The binder covers a stretch of beta strands and neighbouring loops on a LytTR family transcriptional regulator from Phaeodactylibacter luteus, a surface that mixes charged, polar and hydrophobic side chains. It is a 70-residue minibinder that meets the target with two helices.

Target sequence: MSKTKTGFSTDLQTCAMKTILLKGASRLNSLRPVPGKAPAKVAFPVMEGLLFRKPADILYLQAEGNYTSIWFKDGSRTLLSQNLRHTERLLHGRAEFVRVHRSHTVNLTCLERYVRGRNAYVVLDNGQEIPVAQARRSEFWQTLRDYFSVE

Starting binder: MTLEEARARLRELEELKKRLIRMLKEIAARPFSSGGRAAELYRRIENVLGKAHQAASRLEFRIEREYGDQ

Structure prediction before any mutation:
């Protein structure tokens, strides 16, 4: 995946995808997106521009006032120029991203463990522990059962 | 540590994060953001911000666990 780190500046000119989307509005019949297909990368606003990353690379999101930190599986972190709520909208339609705390949204595909109880928390694949807010525990449990088909 | 000490430490971390974010915004506003020295400084500040952010988050969770709705 990360074969073209320096190539991302040239990938900022992926005009083919923008052109398809823009011209799709005017010529929908000939450039219609295939149902179920979405761009592999999402554009996240950062202070210096846009960061293009695959949602599969995301470990979790963390609110920081009016900003959001994206924590990636490779251990890196990037500060986004928008809040958690807006950032979650960029990930709309992806069931693996679930808010567990007012300040944290986790990627379910990165869960190692969920520990239930009075102080419920998840453990991510990198060993990090994130509490599940008390008010969200029932909904989160149901979400886990649905996502992982737990009976 | 006491709740007051934890909250004071959290305020210090929050002020540090605000200062670091301001520095990142200033660097990002420069016309040559891809310059070697500026890009290196941005990366270093963002690394420090990440550590401060994690420390603040761990402290918030600790306060919540020990003094929150329990």
């Amino acid at each position: 995946m990360s074969k073209t780190k320096t190539g991302f500046s040239t990938d900022l000119q992926t005009c083919a995808m923008k052109t398809i989307l823009l011209k799709g509005a005017s010529r929908l019949n000939s450039l219609r997106p295939v149902p179920g297909k979405a761009p592999a990368k999402v554009a996240f606003p950062v202070m210096e521009g846009l960061l293009f990353r695959k949602p599969a690379d995301i470990l979790y999101l963390q609110a920081e006032g009016n900003y959001t930190s994206i924590w990636f599986k490779d251990g890196s972190r990037t500060l986004l120029s928008q809040n958690l709520r807006h950032t979650e909208r960029l990930l709309h339609g992806r069931a693996e991203f679930v808010r567990v705390h007012r300040s944290h949204t986790v990627n379910l595909t990165c869960l190692e463990r969920y520990v239930r109880g009075r102080n419920a928390y998840v453990v991510l694949d990198n060993g990090q522990e994130i509490p599940v807010a008390q008010a969200r525990r029932s909904e989160f449990w149901q979400t886990l059962r649905d996502y992982f088909s737990v009976e | 540590m006491t709740l007051e000490e934890a909250r004071a430490r959290l305020r210090e971390l929050e002020e540090l994060k605000k200062r670091l974010i301001r520095m990142l915004k200033e660097i990002a506003a420069r016309p040559f953001s891809s310059g070697g020295r500026a890009a290196e400084l941005y990366r270093r500040i963002e690394n420090v911000l990440g550590k401060a952010h994690q420390a603040a988050s761990r402290l918030e969770f600790r306060i919540e666990r020990e003094y929150g709705d329990q």

However reasonable they look, all the structures and binding effects here are computed, not measured. Each variant is compared with the current lead, initially the starting binder.

## Variant 1: L24A

L24A is predicted to weaken binding. Binder Leu24, on helix 1, only grazes target Met47 and Leu79, yet with alanine the binder has no reliable placement. The leucine may fill space that supports the surrounding interface.

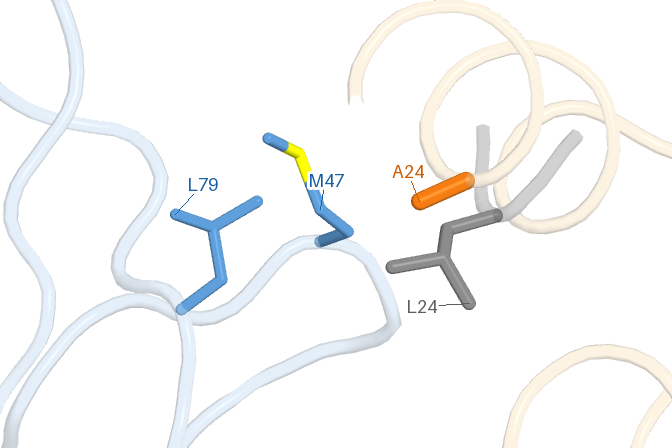
L24A near target Met47 and Leu79, with the old side chain gray, the new one orange and target residues blue. In every panel, a dashed line is a polar contact in that particular model; the text goes by what most predictions agree on, which may be fewer bonds.

## Variant 2: E64R

Predicted binding is weaker with E64R. Binder Glu64, on helix 2, hydrogen bonds to target His101. Arginine is longer and oppositely charged, which may suit this spot poorly, but the complex is too uncertain to show its contacts.

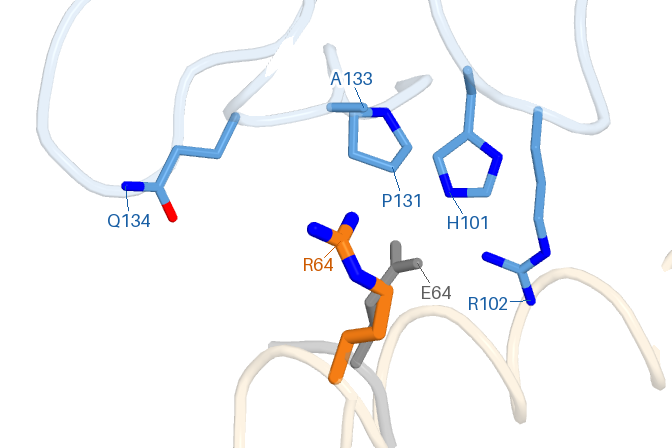
E64R overlaid on the earlier pose, near target His101, Arg102 and Pro131.

## Variant 3: E64N

E64N also weakens predicted binding. Asparagine is neutral and may be too short to reach target His101 as the glutamate does, though no dependable pose emerges to check that.

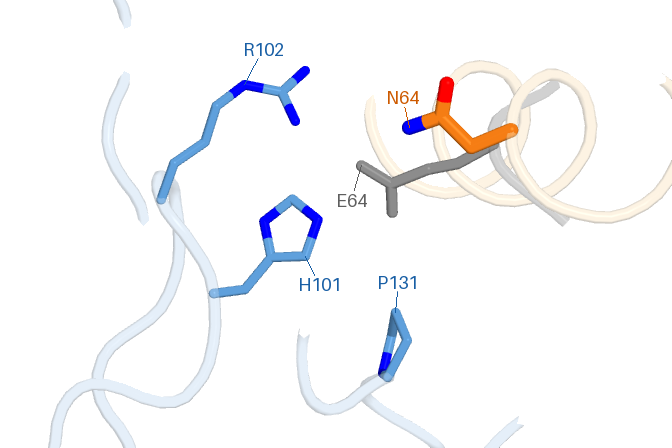
E64N overlaid on the earlier pose, beside target His101, Arg102 and Pro131.

## Variant 4: F61Q

With F61Q, predicted binding is much weaker. Binder Phe61, on helix 2, rests against target His101, His104, Ile130 and Pro131. Glutamine leaves the binding mode unresolved, probably because a polar amide is a poor replacement for a hydrophobic group against these rings and aliphatic surfaces.

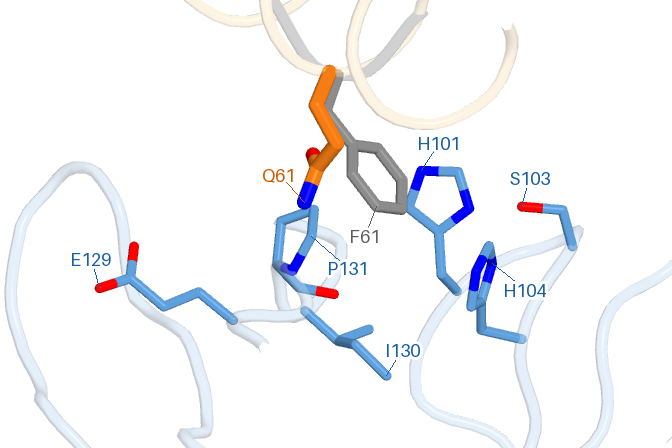
F61Q overlaid on the earlier pose, among target His101, His104, Ile130 and Pro131.

## Variant 5: Y42D

The Y42D swap is predicted to weaken binding. Binder Tyr42, on helix 2, leans on target Glu48 and hydrogen bonds to it, whereas aspartate makes no lasting contact. Its short reach and negative charge likely make it a poor partner for a glutamate.

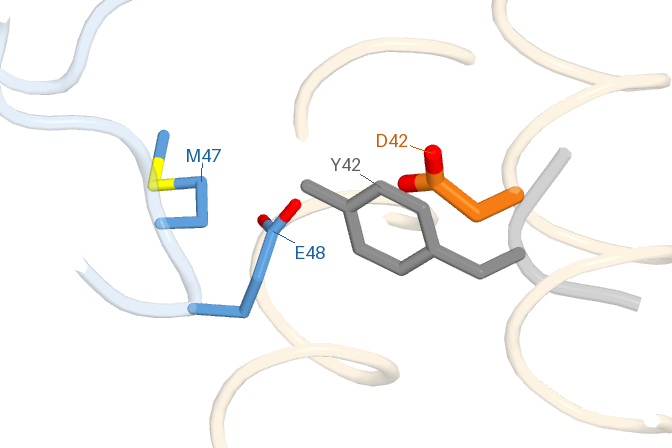
Y42D beside target Met47 and Glu48.

## Variant 6: E64D

E64D gives weaker predicted binding. Aspartate keeps the charge of the glutamate that bonds to target His101 but is one carbon shorter, and the binder's placement becomes doubtful. Negative charge alone apparently cannot replace glutamate in this design.

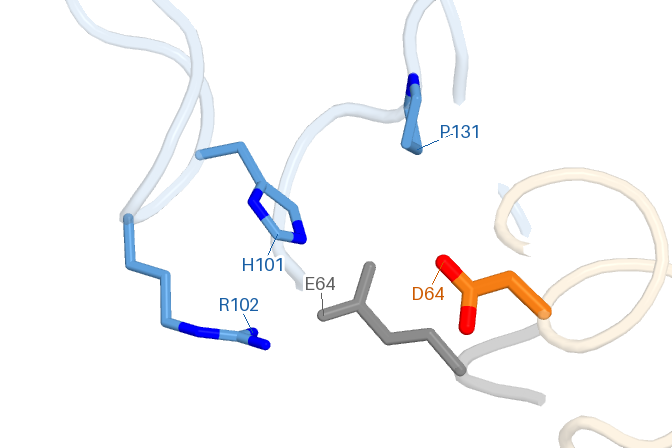
E64D near target His101, Arg102 and Pro131.

## Variant 7: E46K

E46K is predicted to weaken binding sharply. Binder Glu46, on helix 2, forms a salt bridge with target Arg77 and hydrogen bonds to it through its own backbone. It also bonds to the backbone of target Leu79. Lysine yields no trustworthy pose, plausibly because it turns attraction to the arginine into repulsion.

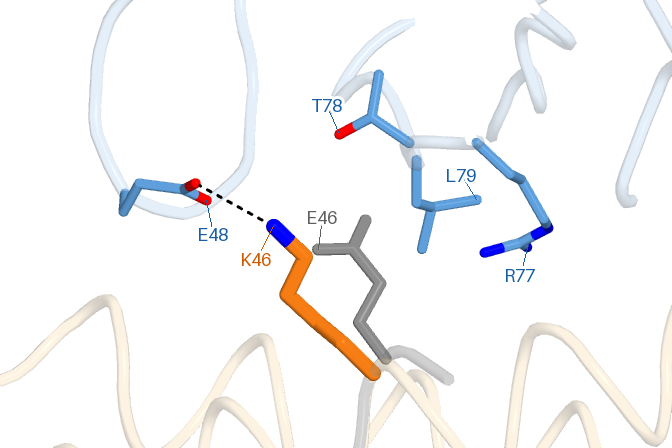
E46K with target Glu48, Arg77, Thr78 and Leu79.

## Variant 8: L24F

Predicted binding is far weaker for L24F. Leucine's light contact with target Met47 and Leu79 gives way to an uncertain complex. Since alanine also fares poorly, the position may need a particular size and shape, with a rigid aromatic ring too bulky to fit.

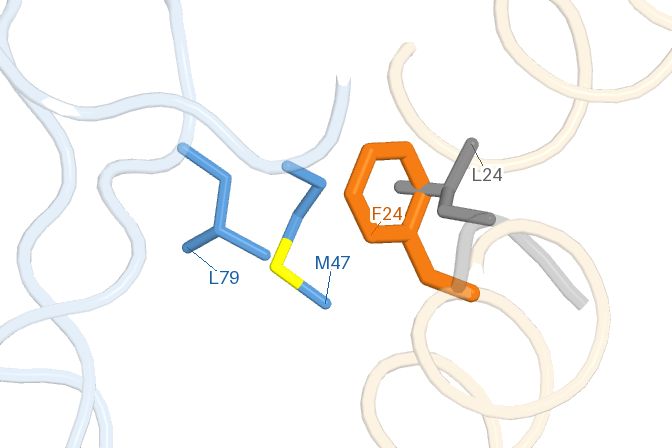
L24F beside target Met47 and Leu79.

## Variant 9: K25T

K25T weakens predicted binding. Binder Lys25, on helix 1, lies against target Met47, while the threonine variant cannot be placed with confidence. Lysine's long carbon chain can serve as a hydrophobic contact, and threonine may lose out by being both shorter and less comfortable in a helix.

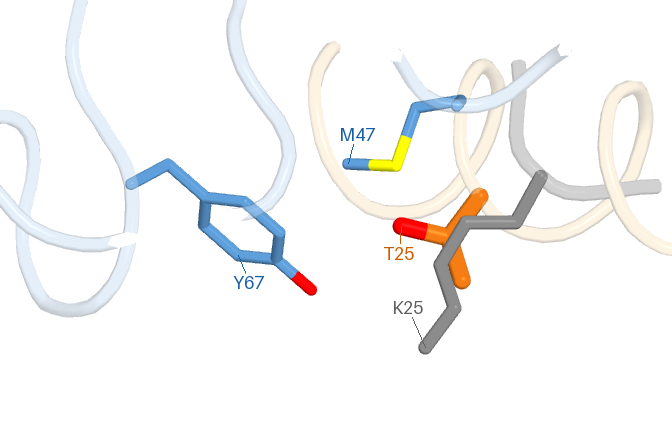
K25T near target Met47 and Tyr67.

## Variant 10: E14I

E14I is predicted to weaken binding. Binder Glu14, on helix 1, has no consistent partner on the target, and isoleucine leaves the pose in doubt. The contacts do not explain this result.

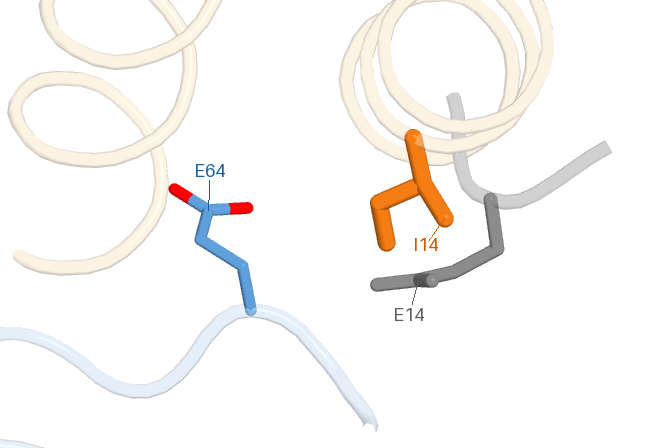
E14I near target Glu64.

## Variant 11: E46D

Predicted binding is stronger with E46D, which becomes the current lead. Aspartate keeps the salt bridge and backbone hydrogen bond to target Arg77 but gives up the bond to the backbone of target Leu79. Nearby, binder Tyr42 gains contact with target Met47. The shorter acid may let the helix settle better while preserving the charge pair.

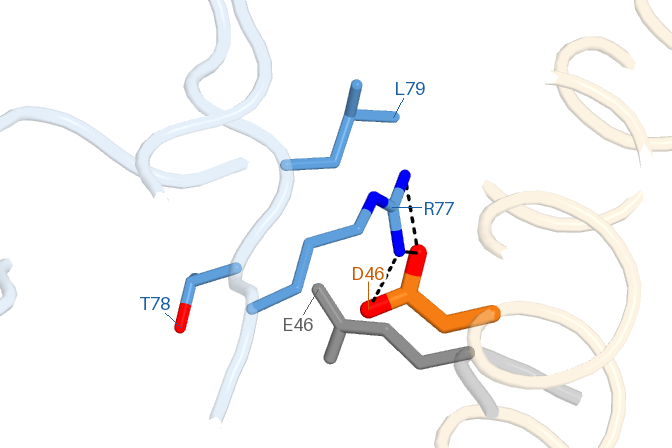
E46D with target Arg77, Thr78 and Leu79.

## Variant 12: H53E

H53E is predicted to strengthen binding, and it joins E46D in the current lead. Binder His53, on helix 2, touches and hydrogen bonds to target Gln62 and Glu64, and also bonds to the backbone of target Ala63. Glutamate instead hydrogen bonds to target Ser69 and lies against target Glu64 and Arg77, forming a salt bridge with the arginine.

A second acid on that arginine seems to outweigh the like charge of target Glu64. Elsewhere, binder Phe61 picks up target Tyr121 and Glu129, while binder Tyr42 loses its hold on target Glu48.

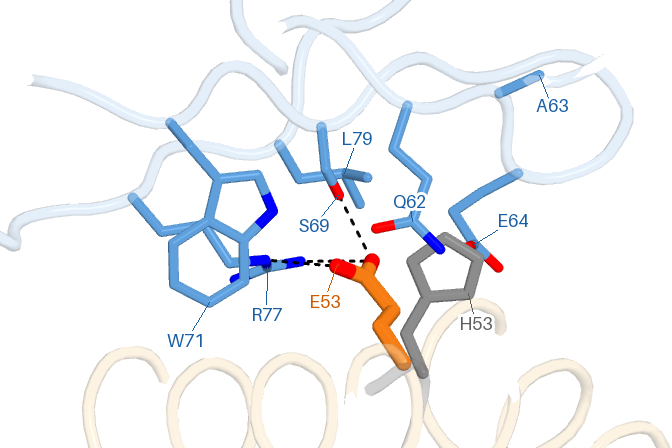
H53E among target Gln62, Ala63, Glu64, Ser69 and Arg77.

## Variant 13: F61L

F61L leaves predicted binding about the same, so phenylalanine stays. In the current lead it contacts target Tyr121, Glu129 and Pro131, and leucine retains the latter two. Binder Glu64 also loses its bond to target His101. Set beside the glutamine result on the starting binder, this suggests that hydrophobic bulk matters more than aromaticity.

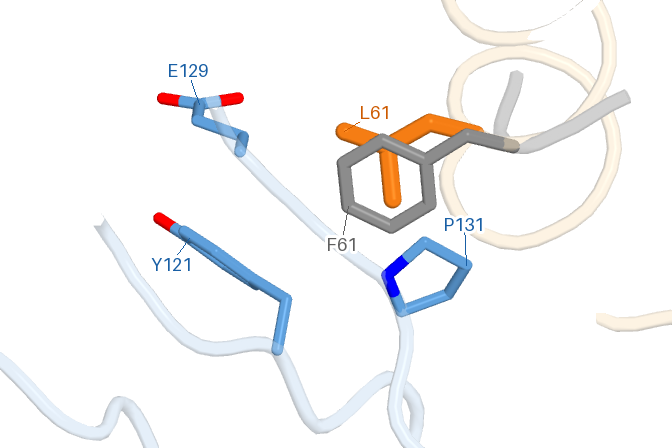
F61L against target Tyr121, Glu129 and Pro131.

## Variant 14: I27A

Predicted binding is essentially unchanged by I27A, and the swap is not kept. Neither side chain at this helix 1 position engages the target consistently. Binder Glu64 loses its bond to target His101 and binder Arg65 loses contact with target Asn119, at no evident cost.

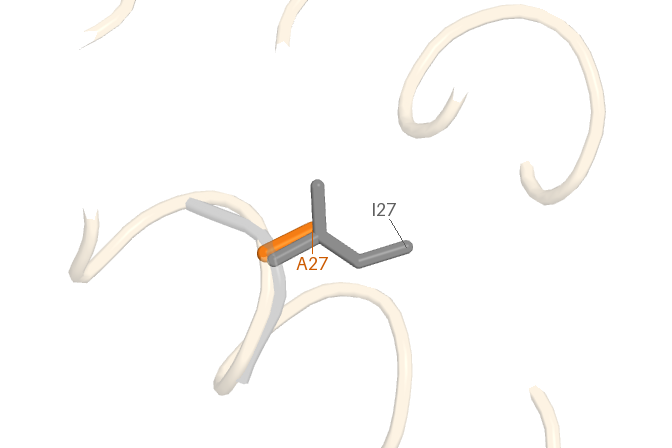
I27A, with no target residue close enough to draw.

## Variant 15: E64A

E64A makes little difference to predicted binding, and the current lead stands. Alanine gives up the hydrogen bond to target His101 and just brushes target Asn119, which binder Arg65 no longer touches. That bond therefore looks dispensable here. The earlier swaps at this position were made on the starting binder, so either the added changes cushion the loss or helix-friendly alanine is simply better tolerated.

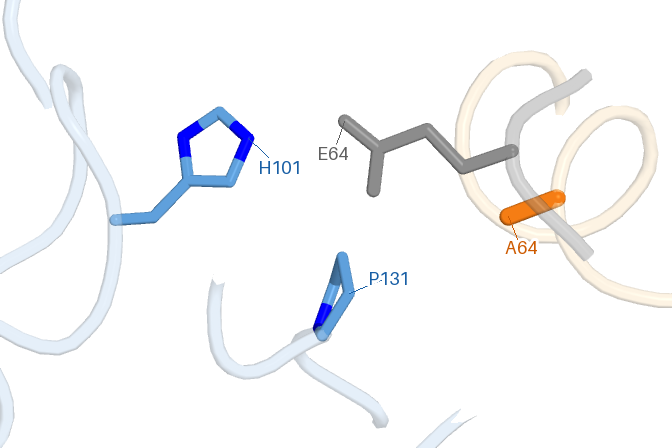
E64A near target His101 and Pro131.

## Variant 16: K17Y

With K17Y, predicted binding stays about level, and the swap is not carried forward. Binder Lys17, on helix 1, lies against target Glu64 and forms a salt bridge with it. Tyrosine keeps only the packing.

Binder Glu53 moves away from that same target acid, binder Leu49 loses target Arg77, and binder Phe61 gains target His101 and His104. These changes may roughly cancel.

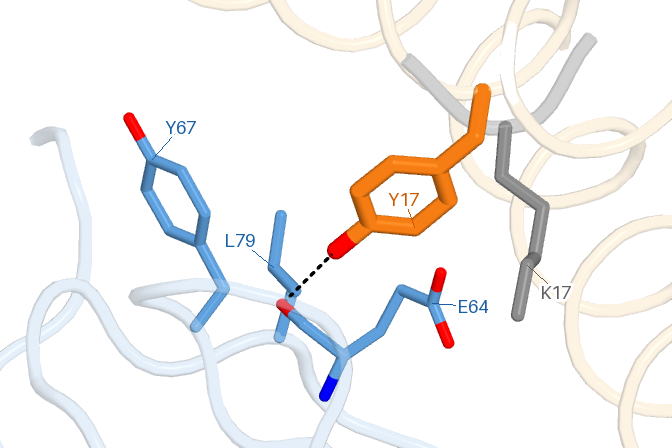
K17Y beside target Glu64, Tyr67 and Leu79.

## Variant 17: A28L

A28L is predicted to strengthen binding and enters the current lead. Binder Ala28, on helix 1, touches only target Met47, while leucine reaches target Glu48 too. The larger hydrophobic side chain probably covers this loop more fully.

Helix 2 contacts also adjust. The backbone of binder Glu53 gains a hydrogen bond to target Gln62, and binder Phe61 trades target Tyr121 and Glu129 for His101 and His104.

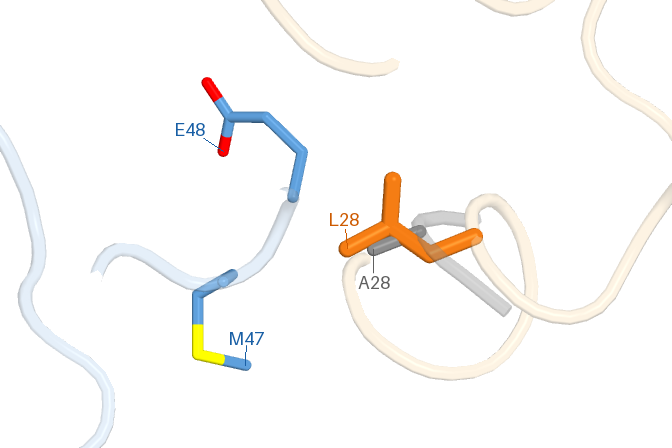
A28L against target Met47 and Glu48.

## Variant 18: K17Y

On the current lead, which now carries A28L, K17Y makes predicted binding much weaker. Tyrosine again touches target Glu64 without lysine's salt bridge, and binder Leu49 again loses target Arg77, but this time the binder shifts on the target. Perhaps binder Leu28 leaves helix 1 less freedom to accommodate the ring. A swap tolerated in one background can be costly in another, and the lysine stays.

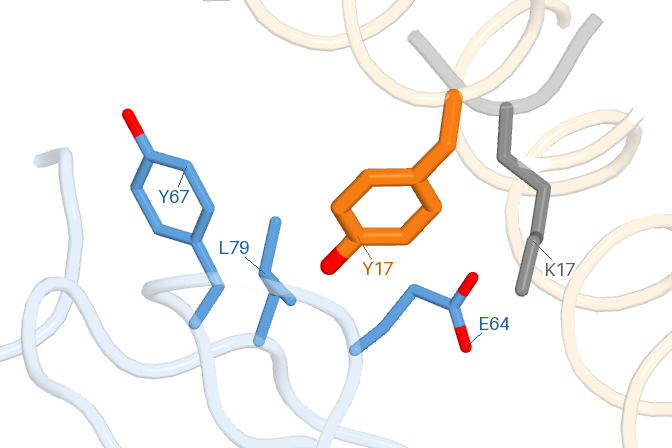
K17Y with target Glu64, Tyr67 and Leu79.

## The resulting design

The best design combines E46D+H53E+A28L. Its predicted binding is much stronger than that of the starting binder, and its interface is modelled with confidence.

Final binder: MTLEEARARLRELEELKKRLIRMLKEILARPFSSGGRAAELYRRIDNVLGKAEQAASRLEFRIEREYGDQ

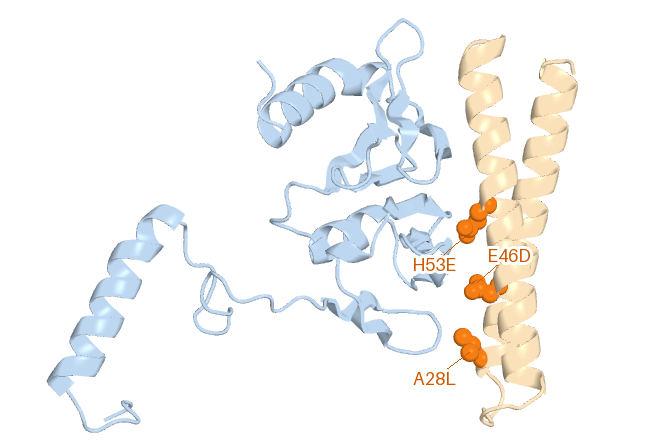
The final complex, with the target pale blue, the binder pale orange and the side chains changed by E46D+H53E+A28L as orange spheres.

The predictions favor acids around target Arg77, supplied by binder Asp46 and Glu53, with Leu49 packed alongside. Binder Gln54 and Ser57, never swapped, add hydrogen bonds to the target's strands. Binder position 61 prefers a sizeable hydrophobic side chain, phenylalanine or leucine, near target Pro131.

On helix 1, they favor binder Leu28 and Lys25 over target Met47, leucine at position 24, and Lys17 paired with target Glu64. Binder positions 27 and 64 tolerate alanine in the E46D+H53E background.

The swaps to avoid most, by these predictions, are lysine at binder position 46, glutamine at 61, phenylalanine at 24 and, once Leu28 is present, tyrosine at 17. On the starting binder, the predictions also disfavor alanine at 24, threonine at 25, aspartate at 42, isoleucine at 14, and arginine, asparagine or aspartate at 64.